# A minibinder against YdeE from Salirhabdus euzebyi

Target sequence: MNPVFKKIEEKKLVGYRVICDGDEYAQEIPKAVQTLTNRVDDIKNIIYPVKQLGVFKSGETSEKDDGYWVAFEVSEYTDVPVDMVTLTVEKQQYAVYDYSGPARNIFIEYEKIHKSIEQSGYIRVRNKWTLEIYSTWGDPDQINVQLCDPIKGKINKKAEVN

Starting binder sequence: SRRERILKFLLKILKRFGKDFDDIEDLEDFIEDLFEKNGDAEKFREALENGSNSEAARIMAVVITAVTGVEISAQFLSAMYKMLERLEDEDDD

Structure prediction before any mutation:
């Protein structure tokens, strides 16, 4: 059911960091996703079934954390290609939202997640990693993705008793 | 204004695809002409002025596809979402 509030364990990721001017992302992210997808056989220890992750911080962040990462999850880092990078996403609590349908609706889905987080008494943590975990990413008319928004705390523990 | 912020951002994106408008008024006129052919001009104008960020982003995606013919990936749409949230945080107009 959507959303589910849960902890996601540490993820080790191998792929590309896309960082450019905001309007350049329109061209650079699709190129990076295509390159990553074509090179799946170059990445050792991929966790199956293969899922393509998008990773970013939605708030202001340090220069080293800025950008949009496209990656596959691995069980351990072994012989990472010299032109790829790693990102280890720490264990974190998330609102997890499953979406299936056209890519163009993703903004509507984020607004639903944000409302649900607020209504459930959680707070978005915009300086932690947001995860987009695609099980289907090649057809923009039919994607399957888990949108994972980082959260913390509840406003009032007594409200949980109900 | 919200309309102006959205149009300024859209203008930059379209320029990257080789579609250069002089200013946001020229872009808005083009969009209105585009949507009038489809009978949707009032619906899109209302969404730009009074709609949510998700409605604004949907309009931007429709305009980009219509103007450029380029299919927009989910990953780019997510980056646009990130940038729209940052624009709201940094709006000094």
């Amino acid at each position: 059911m959507n959303p589910v509030f849960k902890k996601i364990e540490e993820k080790k990721l191998v792929g590309y960091r896309v960082i450019c001017d905001g309007d350049e992302y329109a061209q650079e992210i699709p190129k990076a996703v295509q390159t990553l997808t074509n090179r799946v056989d170059d990445i050792k220890n991929i966790i199956y079934p293969v899922k393509q992750l998008g990773v970013f911080k939605s708030g202001e962040t340090s220069e080293k954390d800025d950008g949009y990462w496209v990656a596959f999850e691995v069980s351990e880092y072994t012989d990472v290609p010299v032109d790829m990078v790693t990102l280890t996403v720490e264990k974190q609590q998330y609102a997890v939202y499953d979406y299936s349908g056209p890519a163009r609706n993703i903004f509507i889905e984020y607004e639903k997640i944000h409302k649900s987080i607020e209504q459930s008494g959680y707070i978005r943590v915009r300086n932690k990693w947001t995860l987009e975990i695609y099980s289907t990413w090649g057809d923009p008319d039919q994607i399957n993705v888990q949108l994972c928004d980082p959260i913390k705390g509840k406003i009032n523990k007594k409200a949980e008793v109900n | 204004s919200r309309r102006e912020r959205i149009l300024k951002f859209l203008l930059k994106i379209l320029k990257r695809f080789g579609k250069d408008f002089d200013d946001i008024e020229d872009l808005e006129d083009f969009i209105e002409d585009l949507f009038e052919k489809n009978g949707d001009a009032e619906k899109f104008r209302e969404a730009l002025e009074n709609g949510s960020n998700s409605e604004a982003a949907r309009i931007m995606a429709v305009v980009i596809t219509a103007v450029t013919g380029v299919e927009i990936s989910a990953q780019f749409l997510s980056a646009m979402y990130k940038m729209l949230e940052r624009l709201e945080d940094e709006d000094d107009d």

The target is the putative transcriptional regulator YdeE, possibly a single domain of it. The site includes the helical stretches G22 to V33 and A103 to H114, strand residues such as Q52, Y68 and Y134, and charged loop residues such as D66 and R126. The 93-residue binder lays helix 5 across this surface, with helix 1 beside target D23 and helix 4 beside target F107.

All structures and effects on binding come from computational prediction, and none is measured. Each design is built on, and compared with, the reference: the best binder up to that point.

## Target F107 and the surface around Y134

A57E changes a helix 4 alanine that rests on target F107. The model predicts poorer recognition of the target and finds no reliable binding arrangement. Glutamate is probably too long and too charged to sit against the aromatic ring.

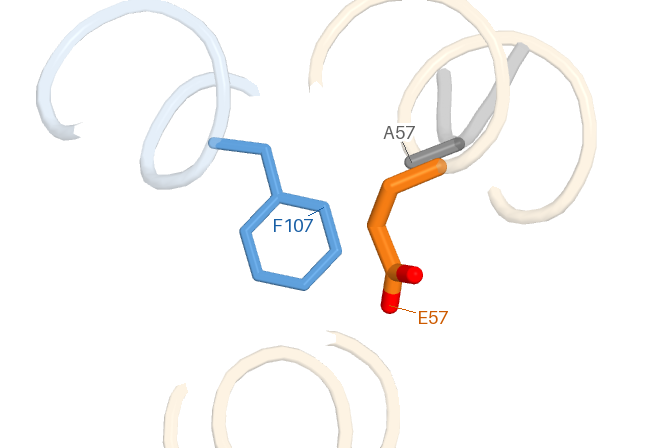
Binder swap A57E beside target F107, with the old side chain in gray, the new one in orange and target residues in blue. Each close-up shows one of several predicted models, with close polar atoms joined by dashes; a bond that most other predictions lack is treated as absent in the text.

Q75A shortens a helix 5 glutamine that lies against target V33, Y68 and Y134 and hydrogen-bonds to target Q52. With this swap, engagement is predicted to be impaired. No dependable complex emerges, plausibly because alanine can neither fill the space nor make the hydrogen bond.

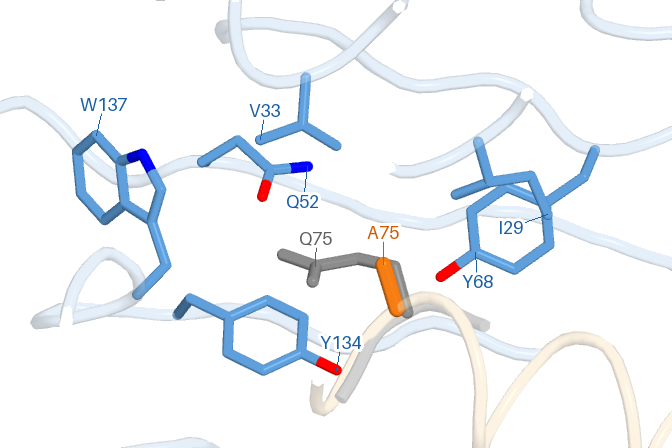
Q75A among target V33, Q52, Y68 and Y134.

A74L enlarges the neighboring binder residue, which touches target A103 and Y134. Its predicted affinity trails that of the reference, and the placement of the binder becomes uncertain. Helix 5 may pass too close to the target here to admit leucine.

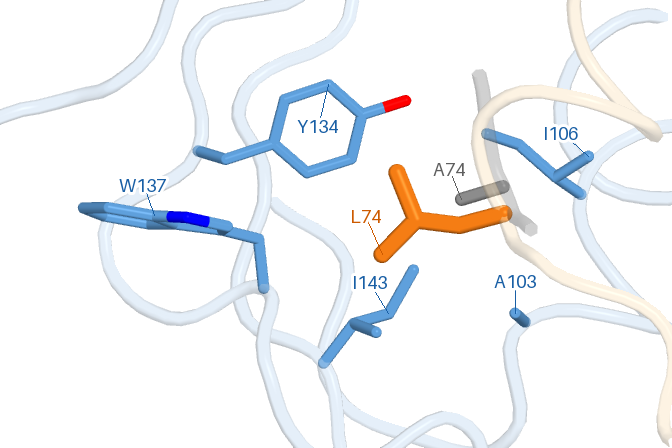
A74L near target A103, Y134 and I143.

## Along helix 5 and its border with helix 4

A79N and K82I come together in helix 5. A79 touches target Y25, while K82 lies on target F56, forms a salt bridge with D66 and hydrogen-bonds to the G67 backbone. This design may well bind more tightly, by prediction, and it becomes the reference. N79 reaches target I29 as well as Y25, and I82 gives up the polar links to sit against target F56 and S58. Closer packing may outweigh the lost salt bridge, though neither swap can be credited alone.

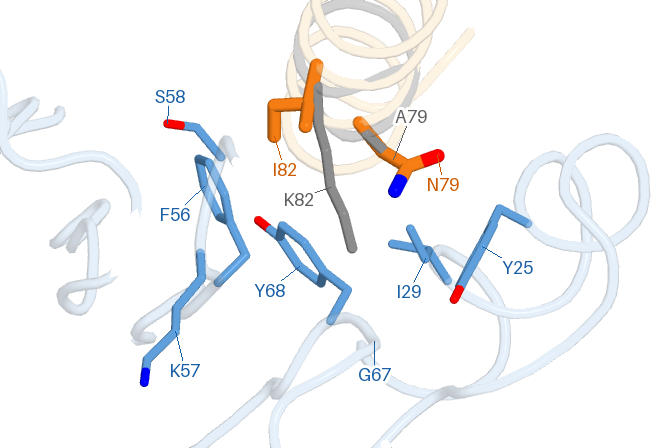
A79N and K82I with target Y25, I29, F56 and S58.

The next design pairs A57V with Y81W. Binder A57 sits on target F107, and binder Y81 contacts F107, Y110 and H114, hydrogen-bonding to the histidine. The pair sharply reduces computed affinity and leaves no credible bound structure. Both swaps add bulk near F107, so crowding is a reasonable guess, but either could be responsible.

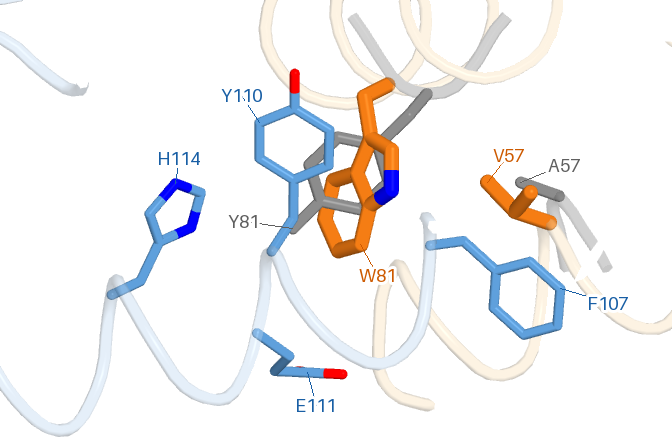
A57V and Y81W with target F107, Y110 and H114.

F76A, L77F and Y81K alter helix 5 together. F76 touches target Y25 and A26, L77 touches A103 and F107, and Y81 spans F107, Y110 and H114. The predicted effect is unfavorable. A76 trades Y25 for P30, F77 adds R104 and I106, and K81 keeps only F107.

Elsewhere, binder S52 and S54 gain hydrogen bonds, but binder E85 and D89 lose salt bridges to target R124 and R126, binder R86 loses its bond to the target K57 backbone, and D89 nears the like-charged target E60. Lost aromatic packing and disturbed charge pairs may both contribute, with no single swap isolated.

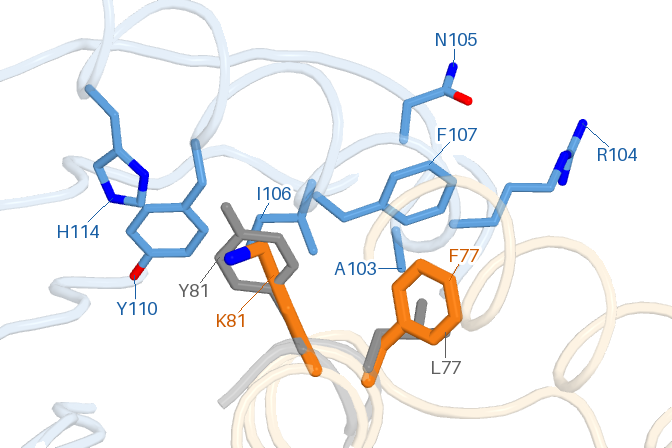
L77F and Y81K with target A103, R104, I106, F107, Y110 and H114.

R58M replaces a helix 4 arginine that only grazes target F107. Predicted recognition is intact, and the reference stands. M58 meets target I108 and binder S52 gains a hydrogen bond to target E111, but these apparently add little overall.

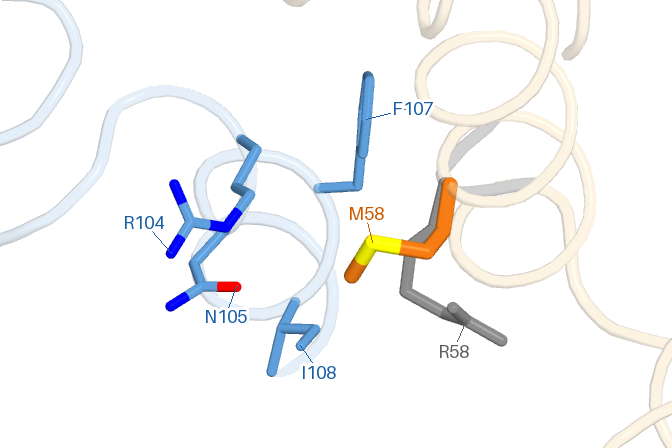
R58M near target F107 and I108.

## The D66 loop and the Q52 pocket

R86E reverses the charge of a helix 5 arginine that pairs with target D66 and hydrogen-bonds to the target K57 backbone. If the binder takes on this swap, the model expects severely impaired engagement, and it offers no trustworthy complex. Glutamate likely repels D66 and cannot donate a hydrogen bond to the backbone.

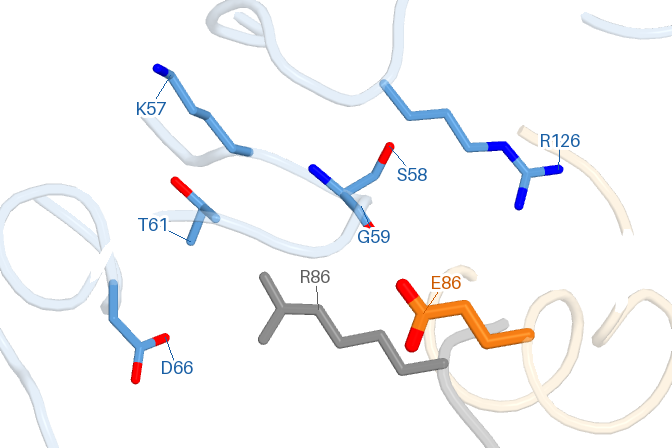
R86E with target K57, S58, G59 and D66.

Q75P returns to the binder glutamine that bonds to target Q52 amid V33, Y68 and Y134. Predicted affinity falls far below that of the reference, with no well-defined binding mode. Proline lacks the glutamine's reach and amide, and may also distort the helix.

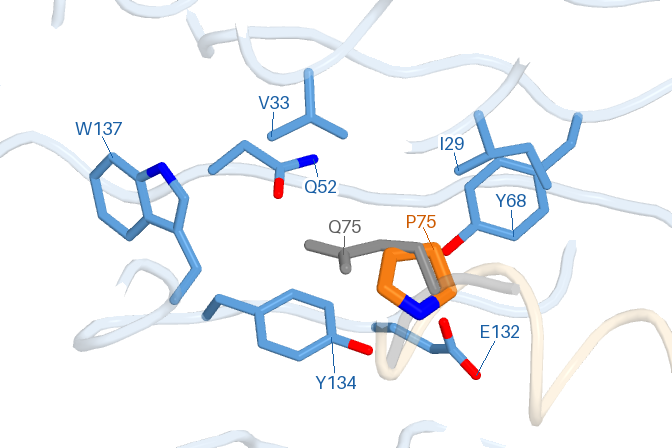
Q75P among target V33, Q52, Y68 and Y134.

Q75D puts a short acidic side chain into the same pocket. In the model, this variant binds far less tightly and again has no reliable placement. Aspartate would probably bury a charge while falling short of target Q52. Together, the alanine, proline and aspartate results suggest that the pocket needs both the length and the neutral amide of glutamine.

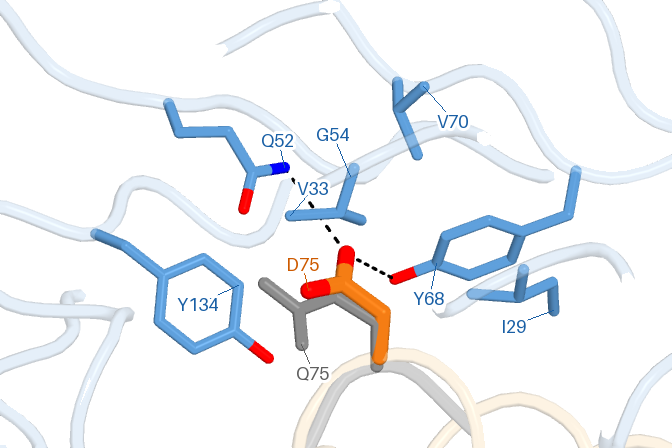
Q75D among target V33, Q52, Y68 and Y134.

## Beside target R104 and G22

A61H enlarges a helix 4 alanine that touches target F107. It is an affinity-enhancing change in the prediction and joins the reference. H61 keeps F107 and extends to target R104. This position seems to have room for a ring that covers more of the target.

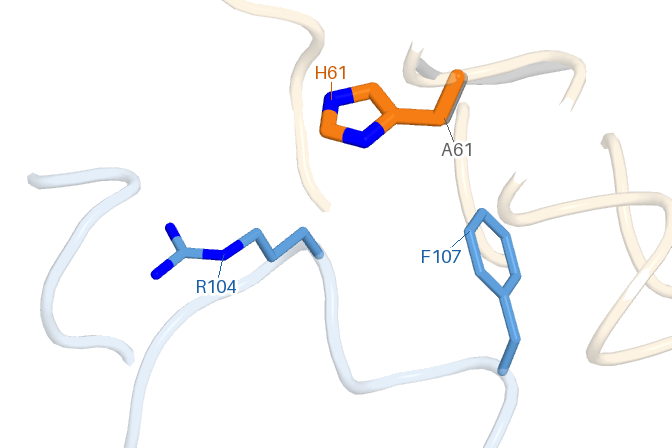
A61H with target R104 and F107.

M83Q changes a helix 5 methionine lying against target G22. The computed effect is favorable, and the swap is carried forward. Q83 keeps that contact and hydrogen-bonds to the G22 backbone, although binder F9 draws away from target G22 and D23. Glycine leaves its backbone accessible, which likely suits a polar partner.

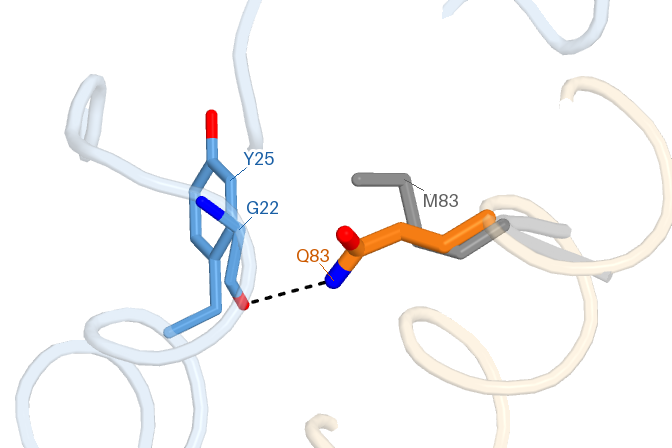
M83Q near target G22 and Y25.

Q83I replaces that glutamine, with its packing and hydrogen bond at target G22, by a branched hydrophobic residue. Predicted recognition is poorer, so Q83 stays. I83 still touches G22 and binder F9 regains contact there, but the hydrogen bond is gone. Since glutamine outranks both methionine and isoleucine, that bond is the likely advantage.

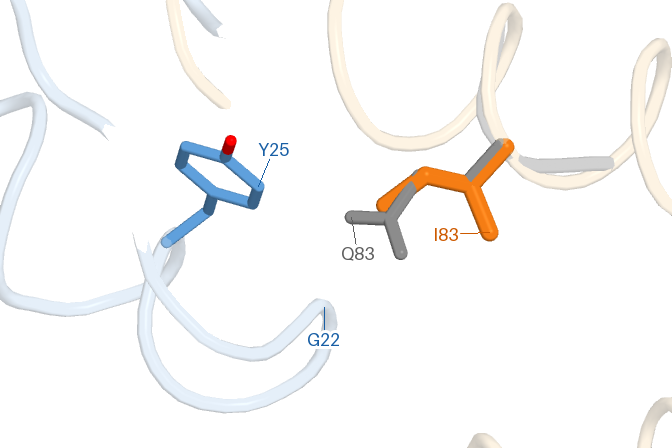
Q83I near target G22 and Y25.

F9W enlarges a helix 1 residue that just brushes target G22 and D23. Engagement is expected to be preserved, and the swap is not kept. W9 hydrogen-bonds to the G22 backbone while binder Q83 loses its packing there, so gain and loss may cancel.

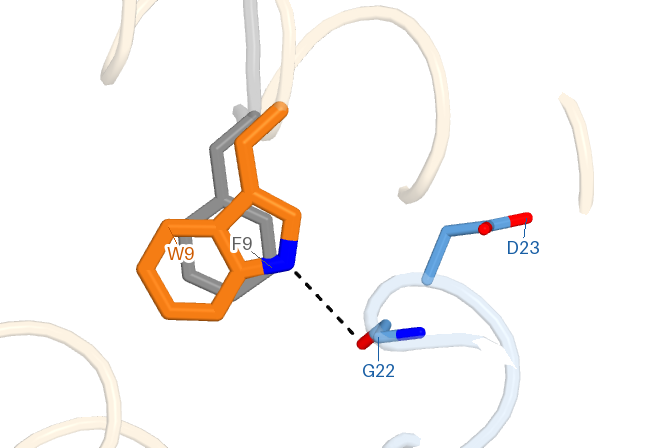
F9W beside target G22 and D23.

## Helix 4 and its flanking loops

S52T, S54A and I72P form one design. Binder loop residue S52 makes marginal contact with target E111, helix 4 residue S54 lies on F107 and E111 and hydrogen-bonds to the glutamate, and loop residue I72 skims target P140. Predicted affinity exceeds that of the reference, and all three swaps are carried forward.

T52 now packs against E111 and hydrogen-bonds to it, while A54 keeps the serine's packing without its bond. P72 has no consistent target contact, and binder E71 is no longer close to the like-charged target D141. A better fit at E111, a stiffer loop or reduced repulsion could each help, and their shares are unknown.

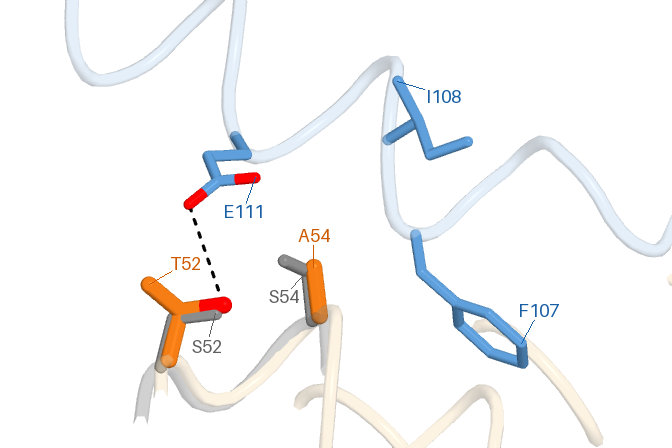
S52T and S54A with target F107, I108 and E111.

I59V trims a helix 4 residue that has no persistent contact with the target. The model suggests it binds about as tightly as the reference, which is unchanged. Valine also stays clear of the target, which probably explains the neutral result.

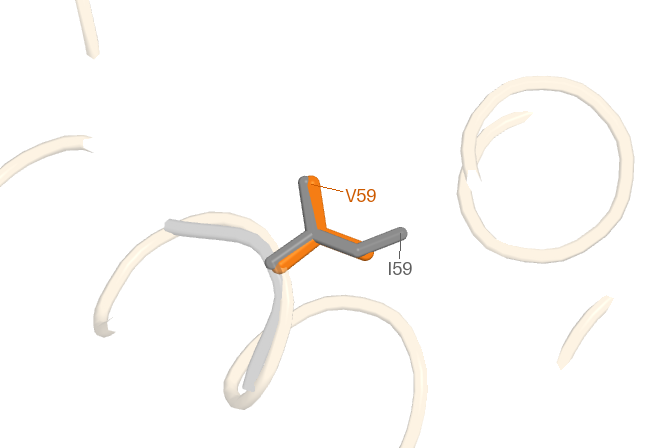
I59V, with no target residue close enough to be drawn.

## What the target wants from a binder

The best design carries S52T, S54A, A61H, I72P, A79N, K82I and M83Q. It is predicted to bind far better than the starting binder, with a confidently modelled interface.

Best binder sequence: SRRERILKFLLKILKRFGKDFDDIEDLEDFIEDLFEKNGDAEKFREALENGTNAEAARIMHVVITAVTGVEPSAQFLSNMYIQLERLEDEDDD

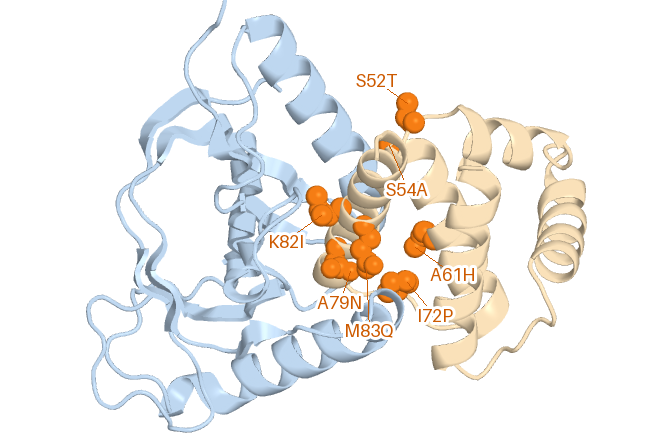
The whole final complex, with the target in pale blue, the binder in pale orange and the side chains that differ from the start as orange spheres.

The predictions favor an interface carried by helix 5, with glutamine at binder position 75 for the target Q52 pocket, arginine at 86 for target D66, and glutamine at 83 for the target G22 backbone. Alanine suits binder positions 57 and 74, while 61 benefits from a histidine reaching target R104 and F107. N79 with I82, and T52 with A54 and P72, are supported only as groups.

The best model also retains binder F76, L77 and Y81 on the target's helices, binder R16 against target D23 and E24, and binder E85 and D89 against the target's arginines. The swaps tried at binder positions 9, 58 and 59 make little predicted difference. The predictions argue against larger side chains at 57 or 74, shorter ones at 75, a negative charge at 86, a hydrophobic residue at 83, and replacing 76, 77 and 81 together.